# Designing a minibinder for a methionine-rich copper chaperone

A methionine on a surface loop, flanked by more methionines on the neighbouring strands, marks this site. The target is a bacterial Cox17-like copper metallochaperone from Xanthomonadales, or possibly one domain of it.

Target sequence: MNVALLRGLAVALSLMAGTEVHAAGRLTVEDAWIRAAPPGAMMLAGYMVLGNAGDAPVVLAAADSDAFGEVSMHRTVEEHGVARMRPLERVSVAPGQRVVFAPGGMHLMLMQPKRALHAGDRVTIRLMQTDGAATPVEFAVR

Starting binder, 65 residues: QDDPIFYTAVLKDGSIIKAVRLKDGKLLQVKAKNEAESKEKLRKMMEKYKDDPEAYDALKKLLNQ

Computed backbone of the complex, before any changes:
Amino acid sequence: MNVALLRGLAVALSLMAGTEVHAAGRLTVEDAWIRAAPPGAMMLAGYMVLGNAGDAPVVLAAADSDAFGEVSMHRTVEEHGVARMRPLERVSVAPGQRVVFAPGGMHLMLMQPKRALHAGDRVTIRLMQTDGAATPVEFAVR
Amino acid sequence: QDDPIFYTAVLKDGSIIKAVRLKDGKLLQVKAKNEAESKEKLRKMMEKYKDDPEAYDALKKLLNQ
């Protein structure tokens, strides 16, 4: 009497030589401008509208420019009845979100300009994400 | 009748920039290695502008930030 199970289980190993599709953020920038300042100004303010055309969050962690010694993100807050500027270490942009940098709110602080900047000039600022991506953006001085 | 616009920034090396743009567009600013030096530079600038009340008052506000 055969008690051995003759059931061969053929396990088909499906080797999926697959392309994995990863969710990815895609930073978009529009209406990028710098408020003009008198000659010799040690810092200027920059503004923009951020978007994300991808399907994963974008997180900005830094900015720089060859036109400035340093660039940082800030927001205006009210503390004890006084408007103060506070640094932003990170700015997150969810898929389909718009994040507005505008006077009285969030802004780029553009410190130690390396050249005179006049209305009509164009300046490149690089926006740097936590994942290592860098987005060069043309800002118009207004 | 625009109000003055005040700016303060701390650079990565710890140096400080403080600035005010007056309503006539005049820019008053200092760069200093630390807060103590920024205050000393602002006090000296206030003395320079003692006969200009708008500039003097703006610098005083900047000193107290």
């Amino acid at each position: 009497m055969n008690v051995a199970l003759l059931r061969g289980l053929a396990v088909a190993l499906s080797l999926m030589a697959g392309t994995e599709v990863h969710a990815a953020g895609r930073l978009t920038v529009e209406d990028a401008w710098i408020r003009a300042a008198p000659p010799g100004a040690m810092m200027l303010a920059g503004y923009m509208v951020l978007g994300n055309a991808g399907d994963a969050p974008v997180v900005l962690a830094a900015a720089d420019s060859d036109a400035f010694g340093e660039v940082s993100m800030h927001r205006t807050v009210e503390e004890h009845g006084v408007a103060r500027m506070r640094p932003l270490e990170r700015v997150s942009v969810a898929p389909g979100q718009r994040v507005v940098f505008a006077p009285g709110g969030m802004h780029l602080m553009l410190m130690q300009p390396k050249r005179a900047l006049h209305a009509g000039d164009r300046v490149t600022i690089r926006l740097m994400q936590t994942d290592g991506a860098a987005t060069p953006v043309e800002f118009a001085v207004r | 009748q625009d109000d003055p616009i005040f700016y303060t920034a701390v650079l990565k090396d710890g140096s400080i920039i403080k600035a005010v743009r007056l309503k006539d567009g005049k820019l008053l600013q200092v760069k200093a290695k630390n807060e103590a030096e920024s205050k000393e530079k602002l006090r000296k600038m206030m003395e320079k502008y003692k006969d200009d009340p708008e500039a003097y008052d703006a610098l005083k506000k900047l000193l107290n930030q």

Every structure and binding outcome here is a computational prediction, not a measurement. Each variant is built on, and compared with, the best design so far, called the template. Edits always refer to the binder.

## The binder's tail and the target's Pro38 loop

The binder's last residue, Gln65, has no steady contact with the target. How does predicted affinity change with Q65L?

It holds steady, and the template stays. Leu65 packs on target Val82 and Arg84, while binder Tyr7 loses target Met109. The gain and loss may cancel.

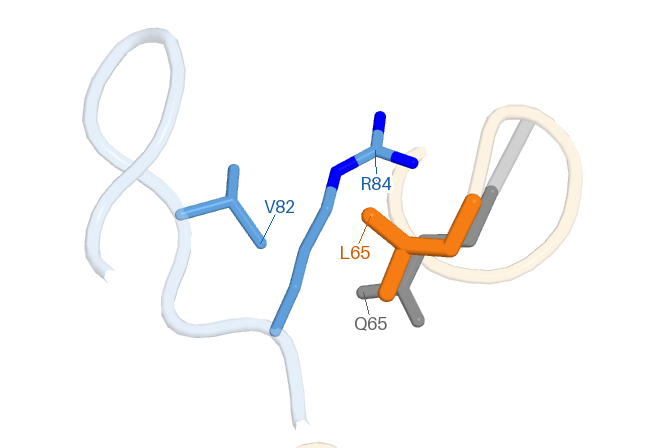
Q65L beside target Val82 and Arg84, with the old side chain gray, the new one orange and target residues blue. The close-ups each come from a single predicted structure, whose polar contacts are dashed; the text follows the consensus of the predictions, so the two can differ.

Binder Asp24 sits in a loop, also without steady target contact. What would you expect from D24N?

Expect roughly unchanged binding. Asn24 makes no steady contact either, so removing the charge probably matters little. The edit is not kept.

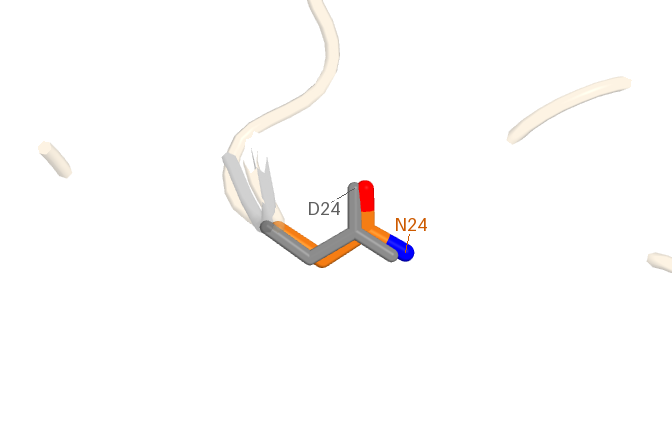
D24N, with the old binder laid onto the new pose and no target residue close enough to draw.

Arg21, on the binder's second strand, hydrogen-bonds to the backbone of target Ala36 and packs on Pro38. Does R21Q improve complementarity?

Yes, predicted binding improves, and this variant becomes the template. Gln21 keeps the Pro38 contact but gives up the hydrogen bond. A neutral side chain may suit a spot close to the target's positive Arg35.

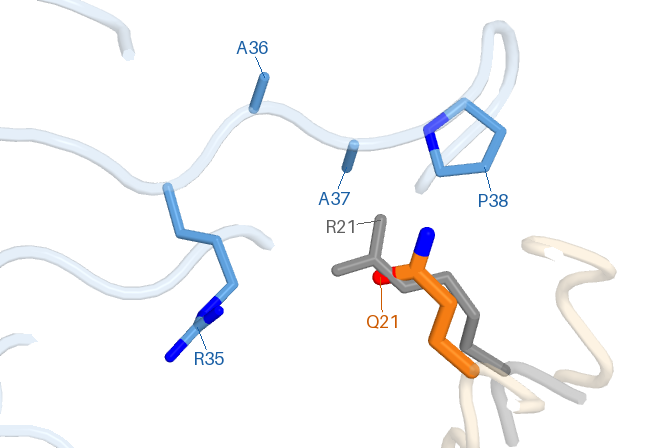
R21Q beside target Arg35, Ala36, Ala37 and Pro38.

## The face around the target's Met42

Gln29, on the binder's third strand, hydrogen-bonds to the backbone of target Gly40 and Met42 and packs on Ala41 and Met42. Can you say whether Q29E raises predicted binding?

It doesn't; it lowers it sharply, and the edit is dropped. No reliable pose emerges. Glutamate has glutamine's shape but cannot donate a hydrogen bond, so it probably leaves a charge poorly satisfied against the loop's backbone.

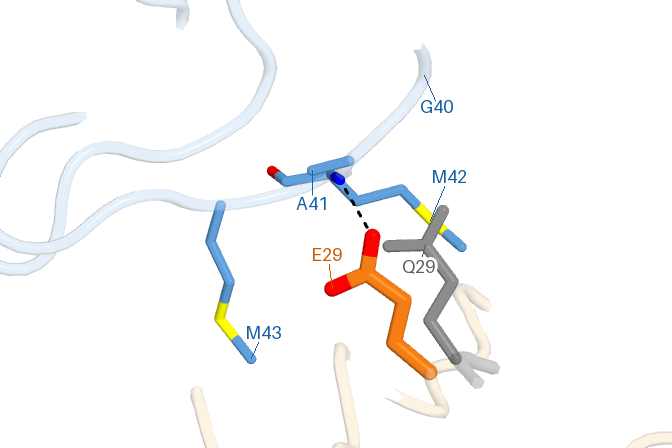
Q29E beside target Gly40, Ala41, Met42 and Met43.

Ile17, on the binder's second strand, rests on target Met42 and Met43. Is the I17N variant a weaker or stronger partner?

Much weaker, the prediction suggests, so Ile17 stays. The complex cannot be placed with confidence. Methionines offer a greasy surface, which a small polar amide probably covers poorly.

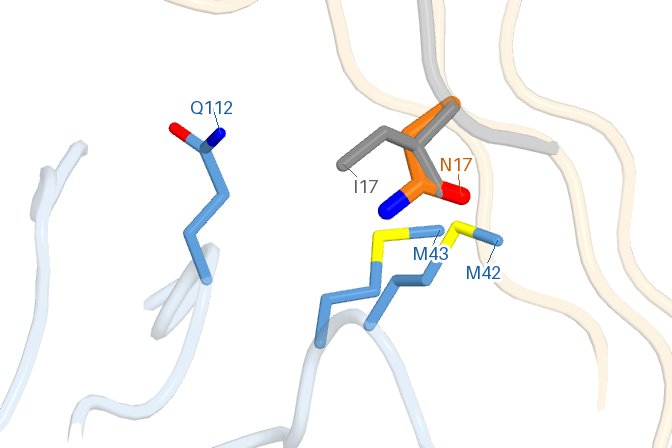
I17N near target Met42, Met43 and Gln112, with the variant laid onto the earlier design's pose.

Binder Gln29 still bonds to the backbone of the target's Gly40 and Met42. What happens to predicted affinity with Q29D?

It falls, the pose becomes uncertain, and Gln29 stays. Aspartate is shorter and, like glutamate, lacks a side-chain donor, which again suggests that the amide matters.

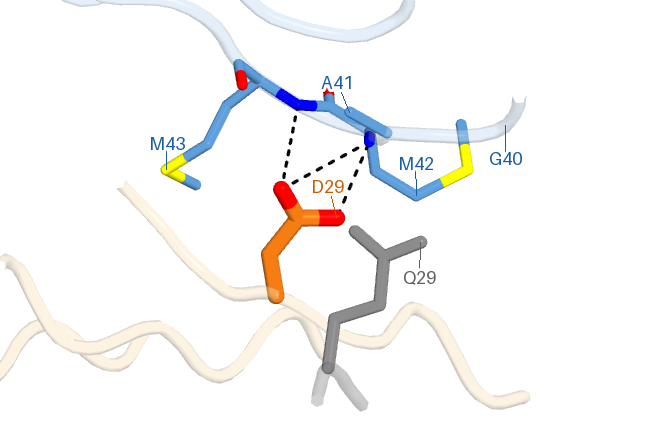
Q29D beside target Gly40, Ala41, Met42 and Met43.

Leu27, also on the binder's third strand, covers target Pro38 and Ala41. What would you expect from L27S?

Expect weaker binding, with no dependable pose. Serine is probably too small and polar to cover these nonpolar residues. Leu27 is retained.

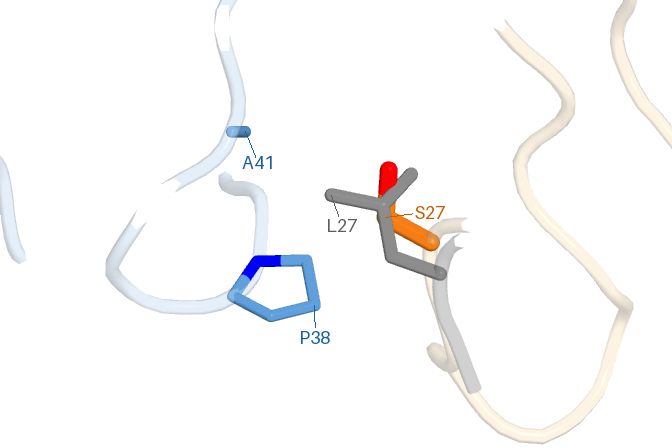
L27S beside target Pro38 and Ala41.

Binder Gln21 packs on target Pro38. Does Q21K improve the fit?

No, predicted binding worsens, and Gln21 stays. Lys21 only grazes target Ala36, and binder Asn64 loses a backbone hydrogen bond to target Arg84. Both positive residues tried here trail glutamine, consistent with an unfavorable charge near target Arg35.

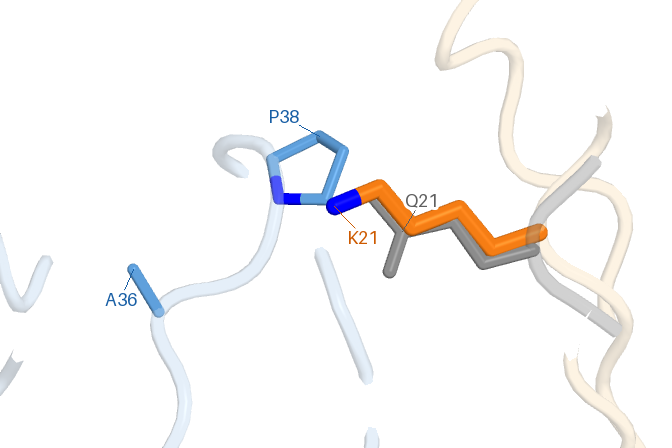
Q21K beside target Ala36 and Pro38.

Lys18, on the binder's second strand, just brushes target Met43. Does K18Y raise predicted binding?

It doesn't; it lowers it, so the edit is discarded. Tyr18 finds no steady contact, and the bond from binder Asn64 to target Arg84 again disappears. The local contacts do not explain the decline.

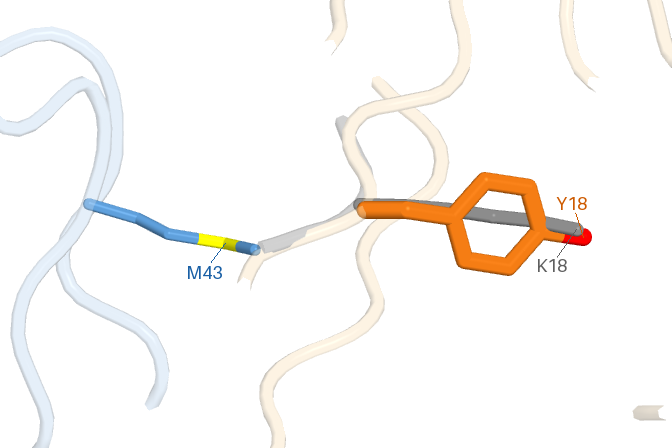
K18Y near target Met43.

Binder Leu11, on the first strand, packs on target Glu70, Met111 and Gln112. Binder Ile17 covers target Met42 and Met43, and binder Gln29 holds the Gly40–Met42 loop. Is L11Q/I17M/Q29V a weaker or stronger partner?

Weaker, by prediction, and none of the edits is kept. The pose is unreliable. Losing the amide at 29 is a plausible cause, but these edits cannot be judged separately.

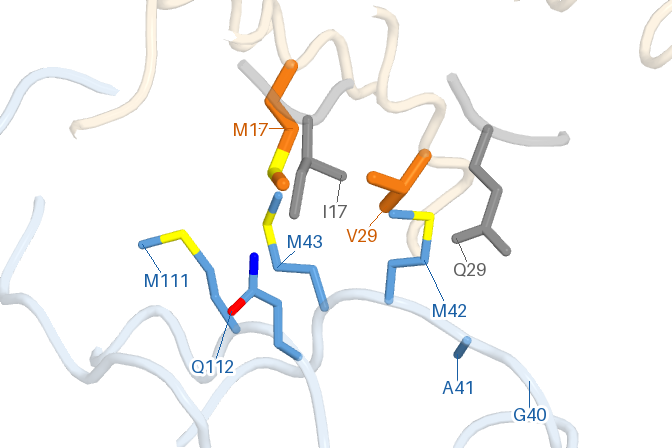
Q29V and I17M near target Gly40, Ala41, Met42, Met43, Met111 and Gln112.

How does predicted affinity respond to L11A alone, which shortens the side chain lying on target Glu70, Met111 and Gln112?

It holds steady, and the template is unchanged. Ala11 makes only glancing contact with Glu70 and Met111, so leucine's packing apparently contributes little in this pose.

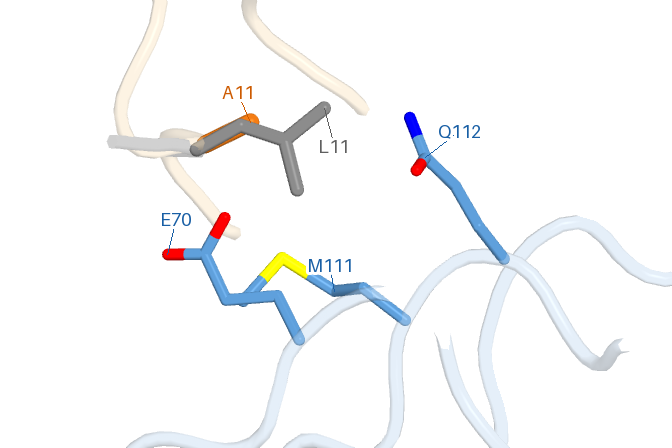
L11A beside target Glu70, Met111 and Gln112.

## The target strand from Val82 to Arg86

Thr8, on the binder's first strand, lightly touches target Met43, His74, Met85 and Met109. What would you expect from T8V?

Expect much stronger binding; this variant becomes the template. The pose shifts, and Val8 packs on target Val82 and pairs backbone to backbone with Ala83 and Met85. Binder Phe6 also packs on Val82 and bonds to the Ala83 backbone, while binder Ala9 gains target Met85. Binder Tyr7, Ala9 and Leu11 lose target Met109, Met111 and Glu70, respectively. Replacing a hydroxyl with a methyl seems to favor a pose in which binder and target strands pair up.

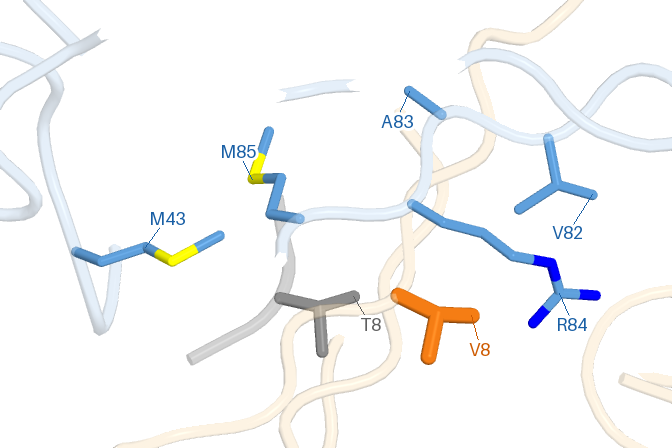
T8V beside target Met43, Val82, Ala83, Arg84 and Met85.

Binder Gln65 now packs on target Val82 and hydrogen-bonds to Arg84. Does Q65Y improve complementarity?

No, predicted binding worsens, and the edit is dropped. Tyr65 packs on target Val82 and Ala83, and the pose shifts. The contacts lost with T8V return, but binder Phe6 and Val8 leave Val82, and Phe6 loses its backbone bond to Ala83. The ring may compete with the first strand for space.

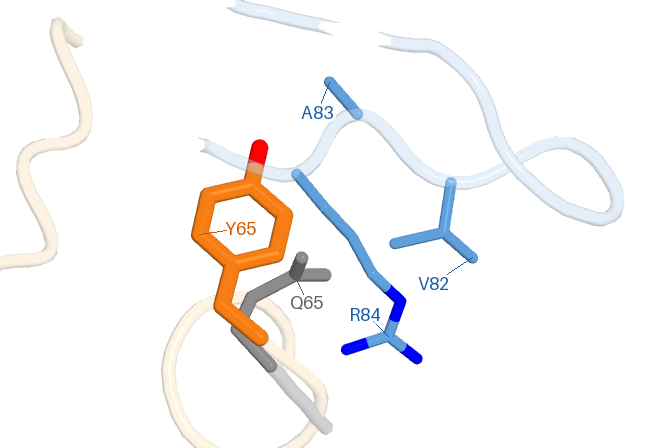
Q65Y near target Val82, Ala83 and Arg84, with the old binder laid onto the new pose.

## The methionine patch and its rim

In the current pose, binder Gln29 still bonds to target Gly40 and Met42 and packs on Ala41 and Met42. Can you say whether Q29L raises predicted binding?

It doesn't; it lowers it greatly, and Gln29 stays. No trustworthy pose is found. Leucine is uncharged but cannot hydrogen-bond through its side chain, so the acids' charge was probably not their only problem.

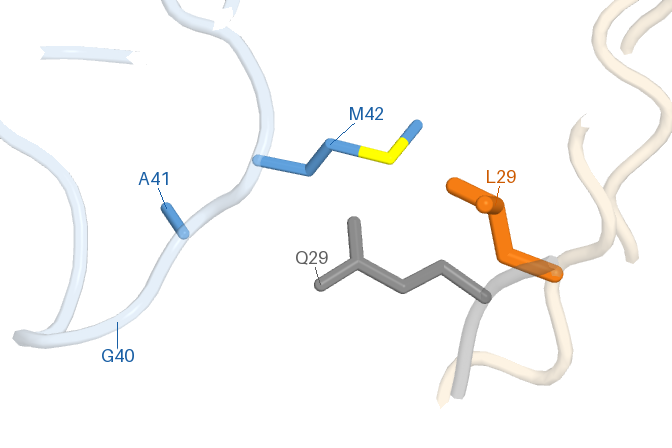
Q29L beside target Gly40, Ala41 and Met42.

Binder Tyr7 rests on target Met85, binder Leu11 on target Met111, and binder Gln29 on the Gly40–Met42 loop. Is Y7W/L11K/Q29V a weaker or stronger partner?

Far weaker in the model, and the template stands. Without a credible pose or separate variants, blame cannot be assigned, although every replacement of Gln29 so far has accompanied a predicted loss.

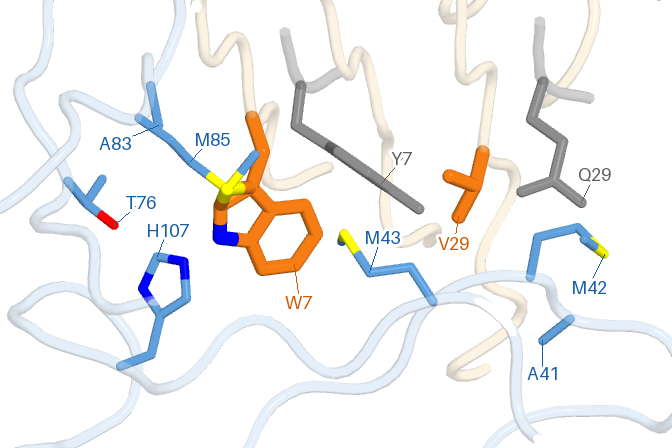
Y7W and Q29V near target Ala41, Met42, Met43, Thr76, Ala83, Met85 and His107.

Binder Ile17 now touches target Met43 and Met111. How does predicted affinity change with I17F?

It rises, giving a new template. Phe17 spans target Met42, Met43 and Met111, and binder Lys31 also reaches Met111. Binder Ala9 loses target Met43, and binder Lys12 loses target Pro87 and its salt bridge to Glu89. Aromatic rings pack well against methionine sulfur, and the broader coverage probably outweighs these losses.

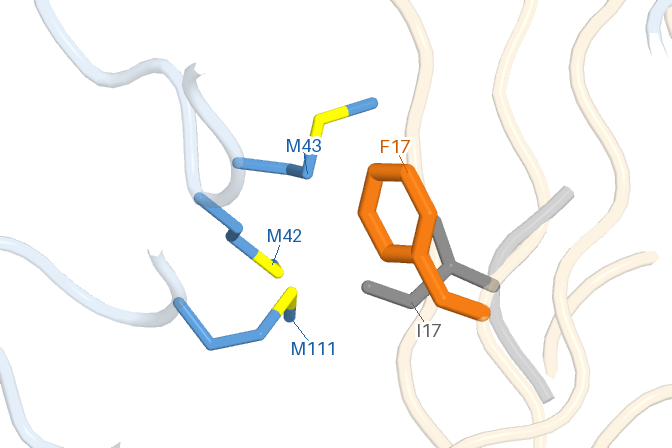
I17F beside target Met42, Met43 and Met111.

Binder Val8 packs on target Val82 and pairs with the backbone of Ala83 and Met85. What would you expect from V8E?

Expect much weaker binding, so Val8 stays. Glu8 keeps the backbone pairing and forms salt bridges with target Arg84 and Arg86, but it leaves Val82. Binder Phe17 also loses target Met111, and binder Gln65 its bond to Arg84. Exposed salt bridges may not repay the lost packing and the cost of stripping water from a charge.

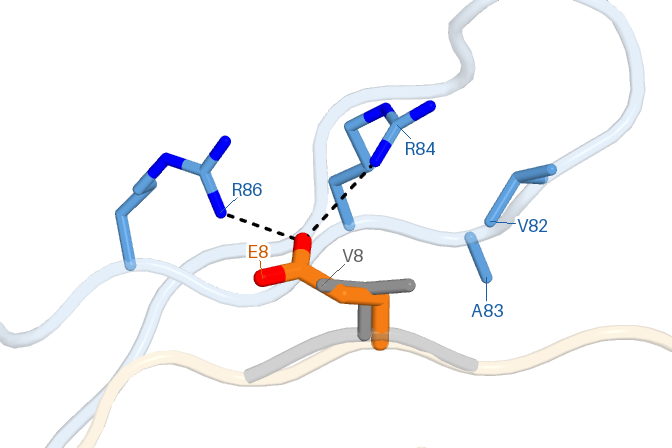
V8E beside target Val82, Ala83, Arg84 and Arg86.

Binder Val10 bonds through its backbone to target His74 and Met85, and binder Leu11 touches target Met111. Binder Gln65 contacts target Val82 and Arg84. Does V10E/L11F/Q65L improve complementarity?

Yes, predicted binding improves, and all three edits enter the template. Glu10 keeps the backbone bonds, Phe11 spreads over target Glu70, His74, Met109 and Met111, and Leu65 keeps Val82 but not the Arg84 bond. Binder Phe6 adds a backbone bond to target Gly81, and binder Lys12 regains target Pro87. Binder Val8 and Ala9 lose target Val82 and Met109, respectively. The ring at 11 is a plausible contributor, but no variant isolates it.

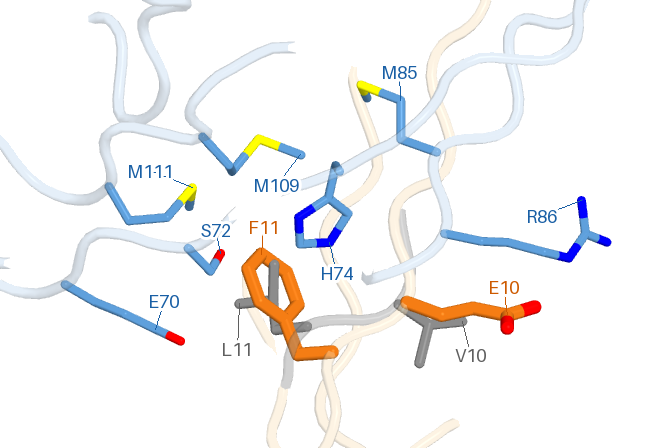
L11F and V10E near target Glu70, Ser72, His74, Met85, Arg86, Met109 and Met111.

Binder Val8 now meets target Ala83 and Met85 through its backbone alone. Does V8W raise predicted binding?

It doesn't; predicted binding is about flat, and Val8 stays. Trp8 preserves the pairing and lies on target Arg84 and Arg86. This position seems to tolerate a large nonpolar side chain without profiting from it.

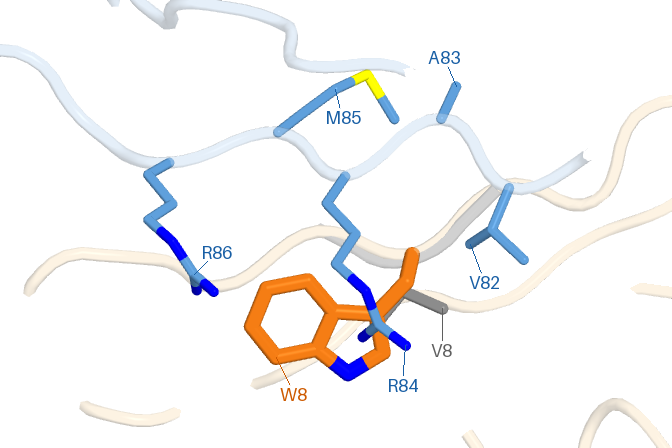
V8W beside target Val82, Ala83, Arg84, Met85 and Arg86.

## The whole interface

The best design carries T8V/V10E/L11F/I17F/R21Q/Q65L. It is predicted to bind far better than the start, with a confidently modelled interface.

Final binder: QDDPIFYVAEFKDGSIFKAVQLKDGKLLQVKAKNEAESKEKLRKMMEKYKDDPEAYDALKKLLNL

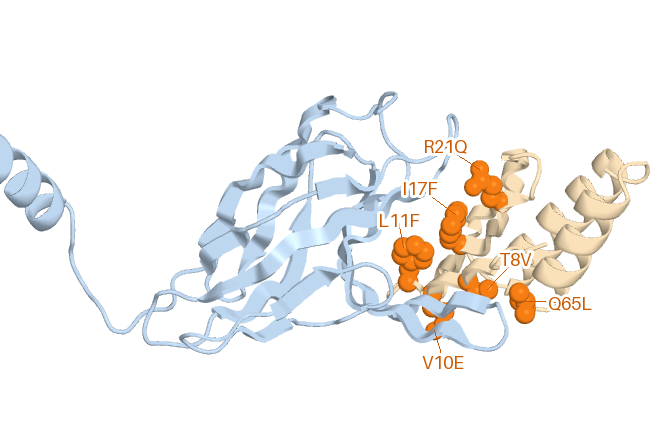
The final complex, with the target pale blue, the binder pale orange and side chains that differ from the start as orange spheres.

The predictions favor a binder whose first strand pairs, through positions 6, 8 and 10, with the backbone of target Gly81, Ala83 and Met85. Position 8 does best with a nonpolar side chain, and valine is enough. Binder Tyr7 and Ala9 cover target Met85, while binder Lys12 meets target Glu89 at the rim.

Over the target's methionines, the predictions favor phenylalanine at binder position 17. Phenylalanine also fits at 11, though it was tested only alongside other edits. The target's Pro38–Met42 loop favors glutamine at binder position 29 for its backbone hydrogen bonds, leucine at 27 for nonpolar cover, and neutral glutamine at 21.

The predictions argue against replacing the binder's Gln29, putting small polar residues at 17 or 27, placing positive charge at 21, or using tyrosine at 18 or 65. They also disfavor glutamate at 8, even though it forms salt bridges there.